Biochemist: What surface does this minibinder cover on its target, a DksA/TraR C4-type zinc finger domain-containing protein from Thermomonosporaceae?

The target sequence is MTASGAVRGTVGGPPPRPASAGRGPENAAARQARERLERQRRTRTAQLLIIEHEAEKRFGRNARESVLARCDTLRLTLREIEAALGRVDAGTYGRCEDCGEPIGRARLEILPYARRCVMCQQRRRQPGP

The 63-residue starting binder is SEEETRRNAKILKKRLRKVKKHLTRKERLELARMLEEMLFQFNPSPFTYNEFAEAVVEVLVDN

Backbone model:
Amino acid sequence: MTASGAVRGTVGGPPPRPASAGRGPENAAARQARERLERQRRTRTAQLLIIEHEAEKRFGRNARESVLARCDTLRLTLREIEAALGRVDAGTYGRCEDCGEPIGRARLEILPYARRCVMCQQRRRQPGP
Amino acid sequence: SEEETRRNAKILKKRLRKVKKHLTRKERLELARMLEEMLFQFNPSPFTYNEFAEAVVEVLVDN
Repeated sequence: MTASGAVRGTVGGPPPRPASAGRGPENAAARQARERLERQRRTRTAQLLIIEHEAEKRFGRNARESVLARCDTLRLTLREIEAALGRVDAGTYGRCEDCGEPIGRARLEILPYARRCVMCQQRRRQPGP
Repeated sequence: SEEETRRNAKILKKRLRKVKKHLTRKERLELARMLEEMLFQFNPSPFTYNEFAEAVVEVLVDN
């Protein structure tokens, strides 16, 4: 995970609200992405709460290890979702972190927290030895 | 393991390429959405999620 948690570090005052969502294709895409990301955040948050509650009820060694791994996975996923929401807020959503080019719209519809365009993602996935 | 996951992602891509030949672009996008939703519901490790999700979009979406 990169160190880009909150894109707008320590910013004073309340965060801006979407006052005029839907002004154009970019605004509509950002609004649609926000809605999906917020739904995913709610889902993962609920899953995390359920699993943490189950961990409090159970103390088996193997069950505890698997429960902790699931919690860690949910927290990592939540961090990606929060980072993507930060990019929506900052107006940089949909730009490749590596090359700055737009990420394909269809790619974002399937992977709403994608950070990179297909070319840059493929470069990172090059088969190593 | 990560090696096993990469191997399984390659197998998934090969199978998706065969199915892709019988699908319109709209059907590919619908399938990609369905597969991503299933991956999301399984709550796999971030590495596993990324490997499989990227395989899906590479074959069905990014063409």

Structural biologist: It covers a mostly helical surface with a short stretch of loop, where hydrophobic side chains lie among polar ones and several arginines. The structures and binding effects we discuss are all computed, not measured. Each trial is compared with the parent sequence, meaning the best design so far.

Biochemist: If we make V57Y in the binder, do we lose affinity?

Structural biologist: Yes, predicted affinity falls sharply. V57, in helix 3, nestles against the target's R107, I110 and L111. With tyrosine there is no reliable pose, which suggests that the ring is too bulky for this spot. We keep valine.

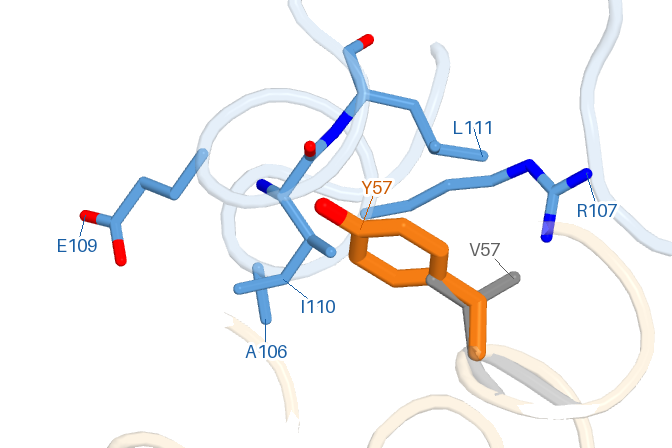
V57Y is overlaid on the parent's pose near target R107, I110 and L111, with the old side chain gray, the new one orange and target residues blue. Throughout, dashed lines are the polar contacts of just the one model drawn; the description keeps to bonds found in a majority of the models.

Biochemist: Would Y49L disrupt binding to the target?

Structural biologist: Yes, predicted binding is badly disrupted. Y49 in helix 3 rests against Y113 in the target's loop, and the leucine variant cannot be placed with confidence. Leucine has neither a flat ring nor a polar group, and either loss could matter. The edit is dropped.

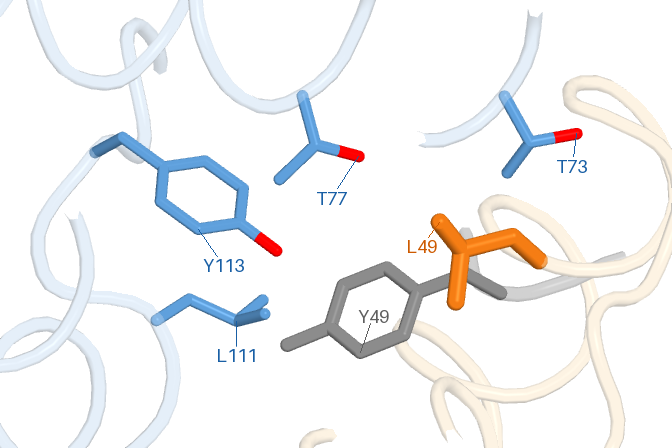
Y49L is shown with target T73, T77, L111 and Y113.

Biochemist: In the computational model, does A53T tighten or loosen the complex?

Structural biologist: Neither; modelled binding is about the same. A53 in helix 3 only grazes target L111, while the larger threonine sits against it. Binder F40 also trades target T43 for T77. These shifts bring no clear benefit, so alanine stays.

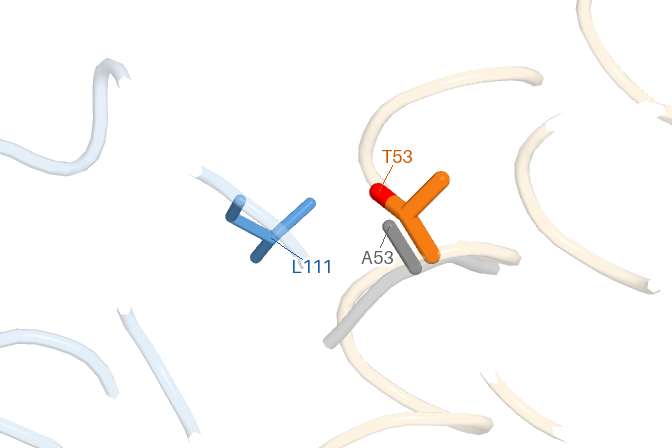
A53T is shown beside target L111.

Biochemist: True or false: E54R strengthens binding to the target.

Structural biologist: False; predicted binding gets much weaker. E54 in helix 3 forms a salt bridge with target R107 and lies against Q121. Arginine yields no dependable pose, probably because it replaces an attraction with two neighbouring positive charges. We keep glutamate.

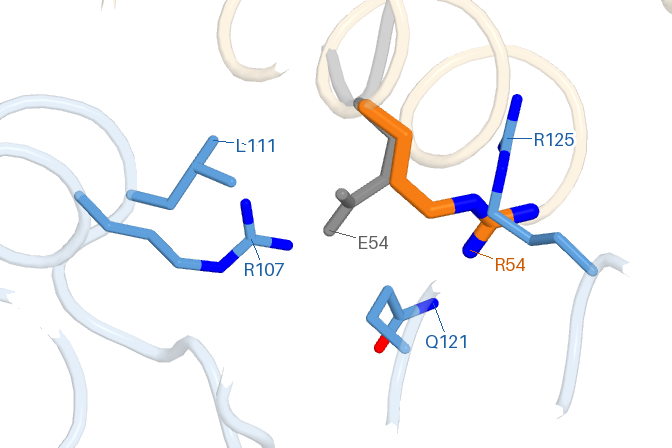
E54R is overlaid on the parent's pose near target R107, Q121 and R125.

Biochemist: Suppose V61E were introduced into the binder. What would happen to its binding?

Structural biologist: It is predicted to weaken. V61, near the end of helix 3, touches target A106, and the variant's placement is uncertain. A carboxylate is presumably a poor partner for that methyl group, which offers nothing in return for displaced water. Valine stays.

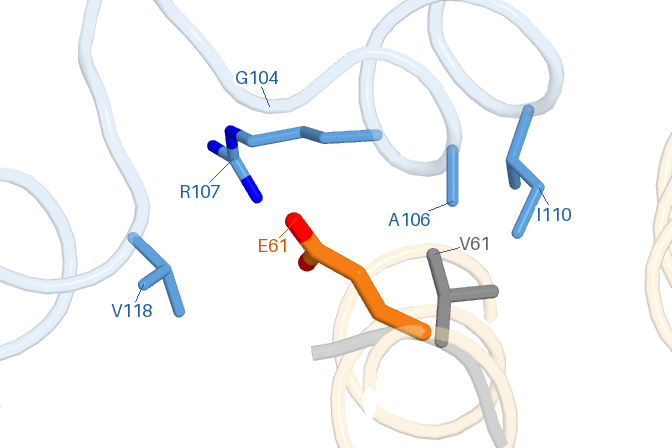
V61E is shown with target A106, R107, I110 and V118.

Biochemist: If we make A32L, do we lose affinity?

Structural biologist: Yes, computed affinity drops steeply. A32 in helix 2 sits against target I110, and with leucine no convincing complex emerges. Although leucine is hydrophobic too, there may be room for little more than a methyl group. We keep alanine.

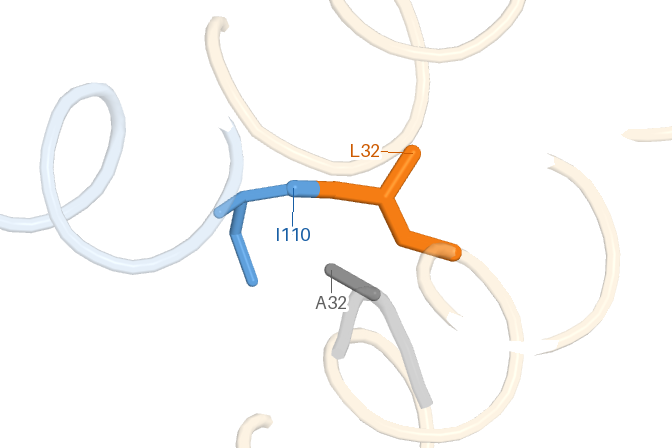
A32L is shown beside target I110.

Biochemist: Would P46D disrupt binding?

Structural biologist: Yes, modelled binding is weaker. P46, at the start of helix 3, leans on target T73 and L76, while the aspartate variant has no trustworthy pose. Proline's nonpolar ring probably suits that patch better than a charge, and its rigidity may help too. Proline stays.

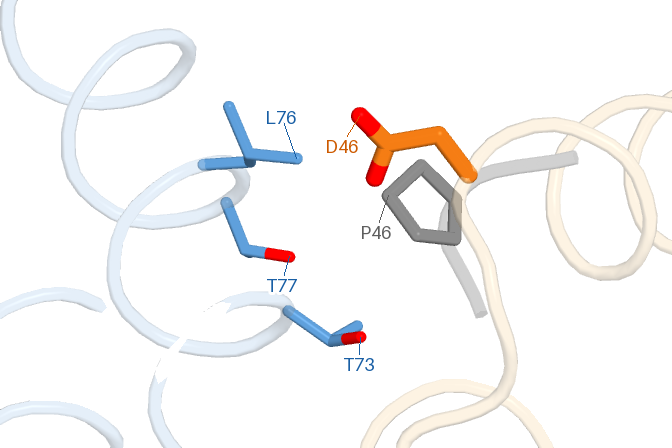
P46D is shown with target T73, L76 and T77.

Biochemist: In the model, does E58K tighten or loosen the complex?

Structural biologist: It loosens the modelled complex greatly, leaving no reliable pose. E58 in helix 3 only brushes target Q122, so its contacts alone don't explain the size of the loss. Lysine may be unwelcome near the target's arginines, such as R125. We keep glutamate.

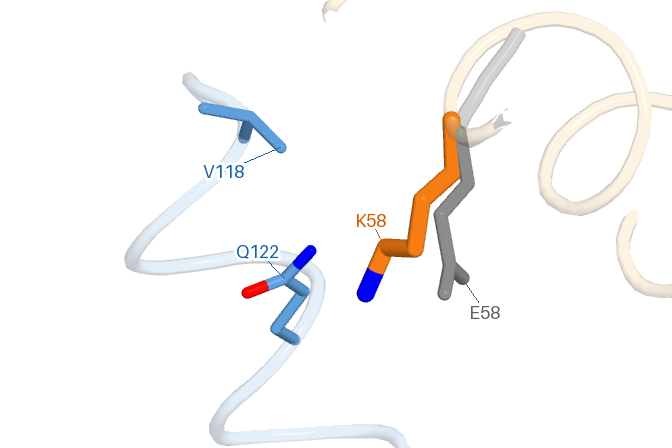
E58K is overlaid on the parent's pose near target V118 and Q122.

Biochemist: True or false: V61Y strengthens binding.

Structural biologist: False; binding is expected to be far weaker. Valine fits against target A106, whereas tyrosine leaves the binder's position unresolved. Taken with V61E, this suggests that the end of helix 3 needs something both compact and nonpolar. The parent sequence stands.

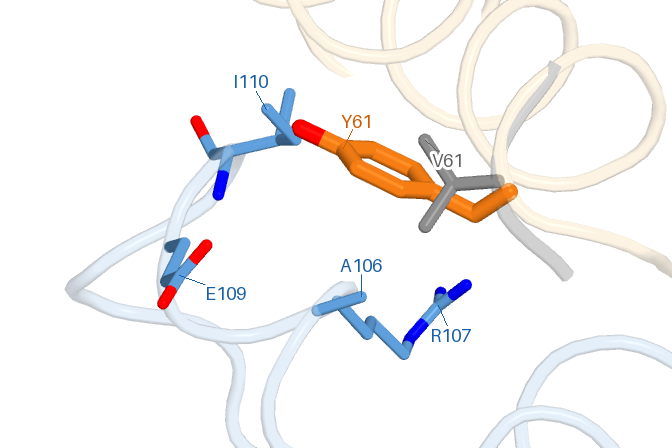
V61Y is overlaid on the parent's pose near target A106, R107, E109 and I110.

Biochemist: Suppose Y49H were introduced. What would happen to binding?

Structural biologist: It is predicted to improve. Where tyrosine meets target Y113, histidine meets T73. Elsewhere, binder E37 gains a salt bridge to target R44 and a hydrogen bond to Q47. Binder F40 exchanges target T43 for L74, which binder N43 stops touching.

Given leucine's result, a flat ring with a polar group may suit this helix 3 position, with the smaller ring letting the binder settle differently. Y49H joins the parent sequence.

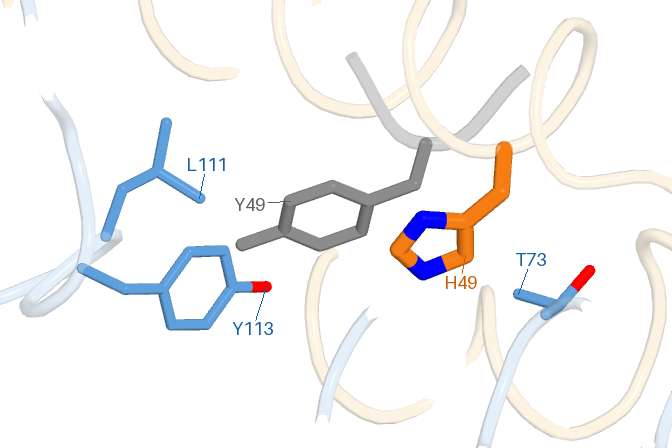
Y49H is shown with target T73, L111 and Y113.

Biochemist: If we now make F40S, do we lose affinity?

Structural biologist: Yes, predicted affinity falls a long way. F40 in helix 2 lies across target R44, L74 and T77. Serine gives no credible pose, probably because such a small, polar side chain cannot fill the space between them. We keep phenylalanine.

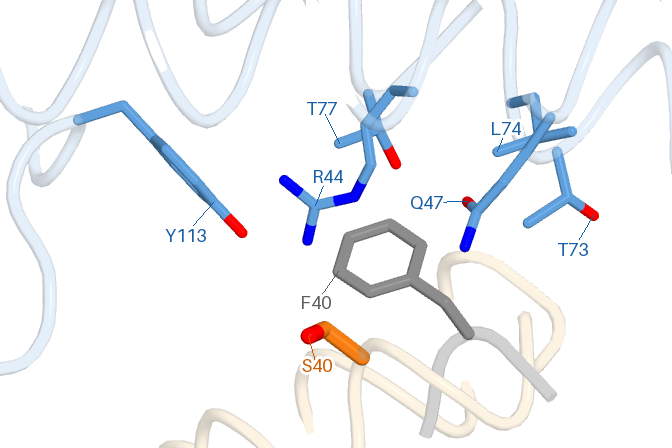
F40S is shown with target R44, L74 and T77.

Biochemist: Would P44L disrupt binding to the target?

Structural biologist: No, it greatly enhances predicted binding. In the loop between helices 2 and 3, both proline and leucine make a backbone hydrogen bond to target T73. The gains come nearby: binder F40 adds a backbone hydrogen bond to target R70, and binder N43 now rests against target S66 and R70. Removing proline's constraint may let the loop fit the surface more closely. P44L is carried forward.

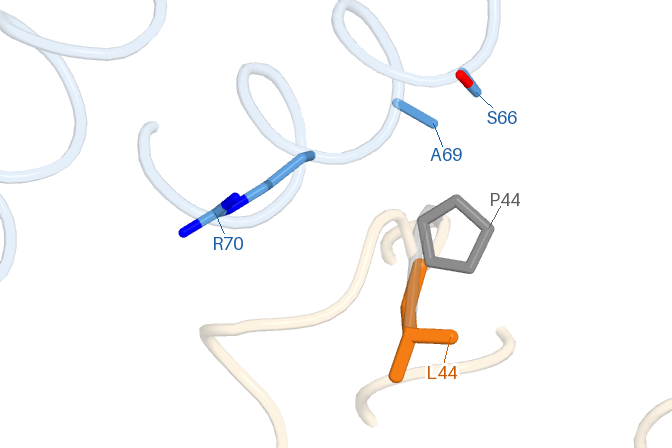
P44L is shown with target S66, A69 and R70.

Biochemist: In the computational model, does E54T tighten or loosen the complex?

Structural biologist: It loosens the modelled complex severely, and the pose becomes uncertain. Short, neutral threonine cannot reproduce glutamate's salt bridge to target R107 and may not reach Q121. Charge reversal is apparently not required for a large loss here. Glutamate stays.

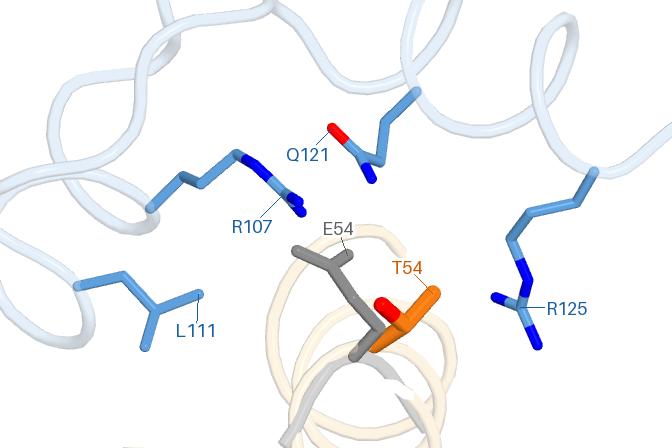
E54T is overlaid on the parent's pose near target R107, L111 and Q121.

Biochemist: True or false: E54A strengthens binding.

Structural biologist: False; computed binding is much weaker, again without a dependable pose. Alanine favors helices, so poor helix formation is an unlikely cause. All three replacements remove the carboxylate that pairs with target R107, which points to that bridge as important. We keep E54.

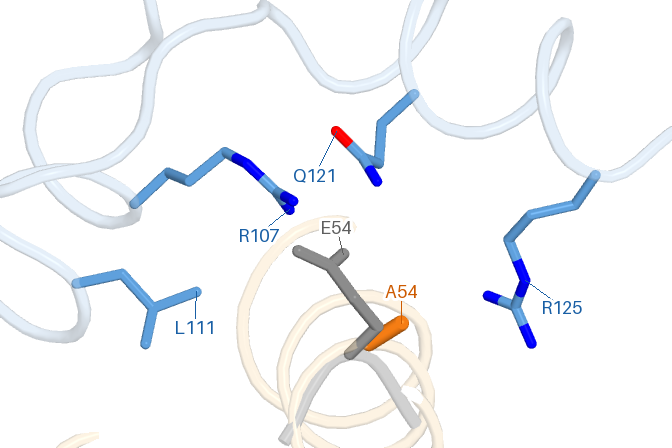
E54A is overlaid on the parent's pose near target R107, Q121 and R125.

Biochemist: Suppose we introduce E37Q. What happens to binding?

Structural biologist: Little change is predicted. In helix 2, E37's salt bridge to target R44 becomes a hydrogen bond from glutamine, and binder E36 picks up contact with target L111. A neutral polar partner seems sufficient here, but with no clear advantage the edit is set aside.

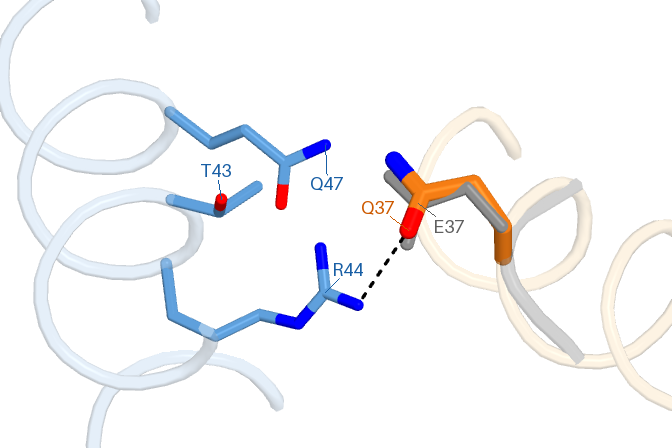
E37Q is shown with target T43, R44 and Q47.

Biochemist: If we make A32E, do we lose affinity?

Structural biologist: Yes, expected affinity drops heavily, and the binder cannot be reliably placed. Glutamate would bring both bulk and charge to where alanine meets the hydrophobic target I110, and either could interfere. Alanine stays.

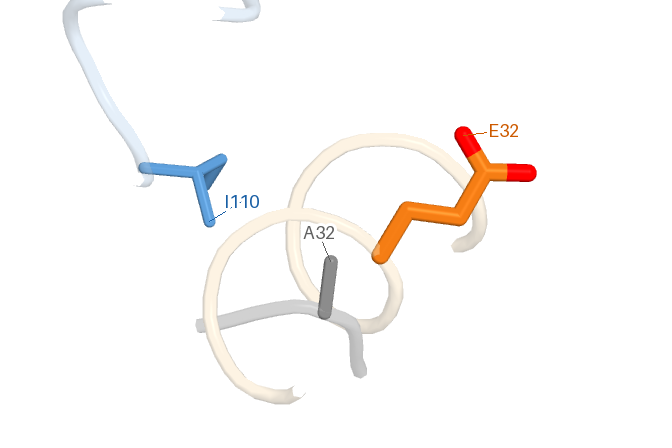
A32E is overlaid on the parent's pose beside target I110.

Biochemist: Would A32M disrupt binding?

Structural biologist: Yes, predicted binding is strongly disrupted. Methionine is flexible and nonpolar, yet it gives no convincing pose to replace alanine's fit against target I110. With leucine and glutamate faring similarly, size is the likeliest shared problem. The parent sequence is unchanged.

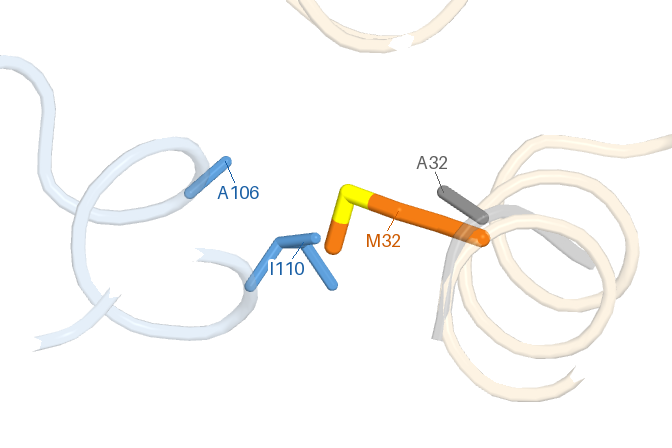
A32M is overlaid on the parent's pose near target A106 and I110.

Biochemist: In the model, does F42M tighten or loosen the complex?

Structural biologist: It tightens the modelled complex. At this binder loop position, phenylalanine and methionine both make only glancing contact with target R70, so the contacts don't explain the gain. F42M is carried forward.

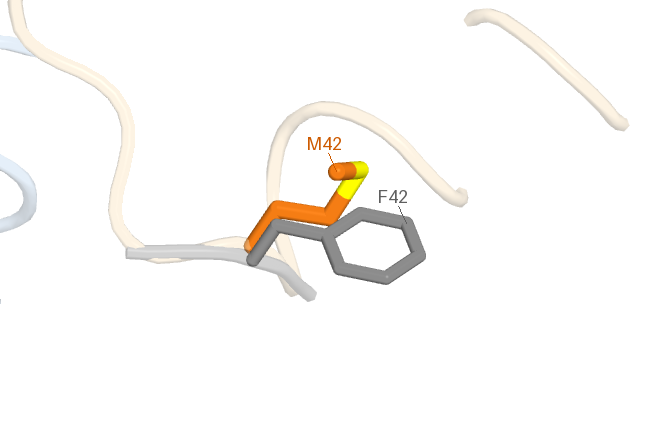
F42M is shown with no target residue close enough to be drawn.

Biochemist: Which design ranks highest overall?

Structural biologist: The one combining F42M, P44L and Y49H. It has a confidently modelled interface and is predicted to bind far better than the starting binder.

Its sequence is SEEETRRNAKILKKRLRKVKKHLTRKERLELARMLEEMLFQMNLSPFTHNEFAEAVVEVLVDN

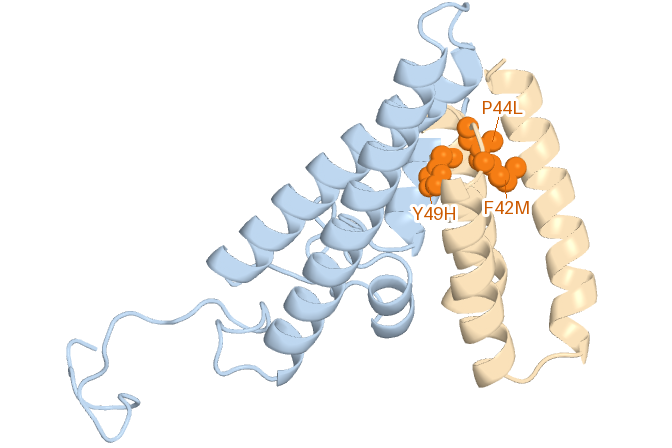
The whole final complex is shown with the target pale blue, the binder pale orange and the side chains that differ from the start as orange spheres.

Biochemist: So what does this target want from a binder?

Structural biologist: Around the target's A106, I110 and L111, the predictions favor compact nonpolar side chains: alanine at binder position 32 and valine at 57 and 61. Beside that patch they favor acids facing the target's arginines. In the final model, binder E54 pairs with target R107, while binder E58 pairs with target R125 and hydrogen-bonds to Q122. Binder R33, E51 and D62 add salt bridges, though no trial tests them.

On the other part of the surface, they favor the large ring of binder F40 against target R44, L74 and T77, proline at binder position 46 against target D72 and L76, and histidine at 49 against target T73. The binder's loop does better with leucine than proline at 44, and with methionine than phenylalanine at 42. There is some latitude at binder position 37, which accepts glutamine, and at 53, which accepts threonine.

The predictions argue against extra bulk at binder positions 32, 57 and 61, and against acids at 32, 46 and 61. They also disfavor removing the acid at 54, reversing the charge at 58, or giving up the ring for serine at 40 or leucine at 49.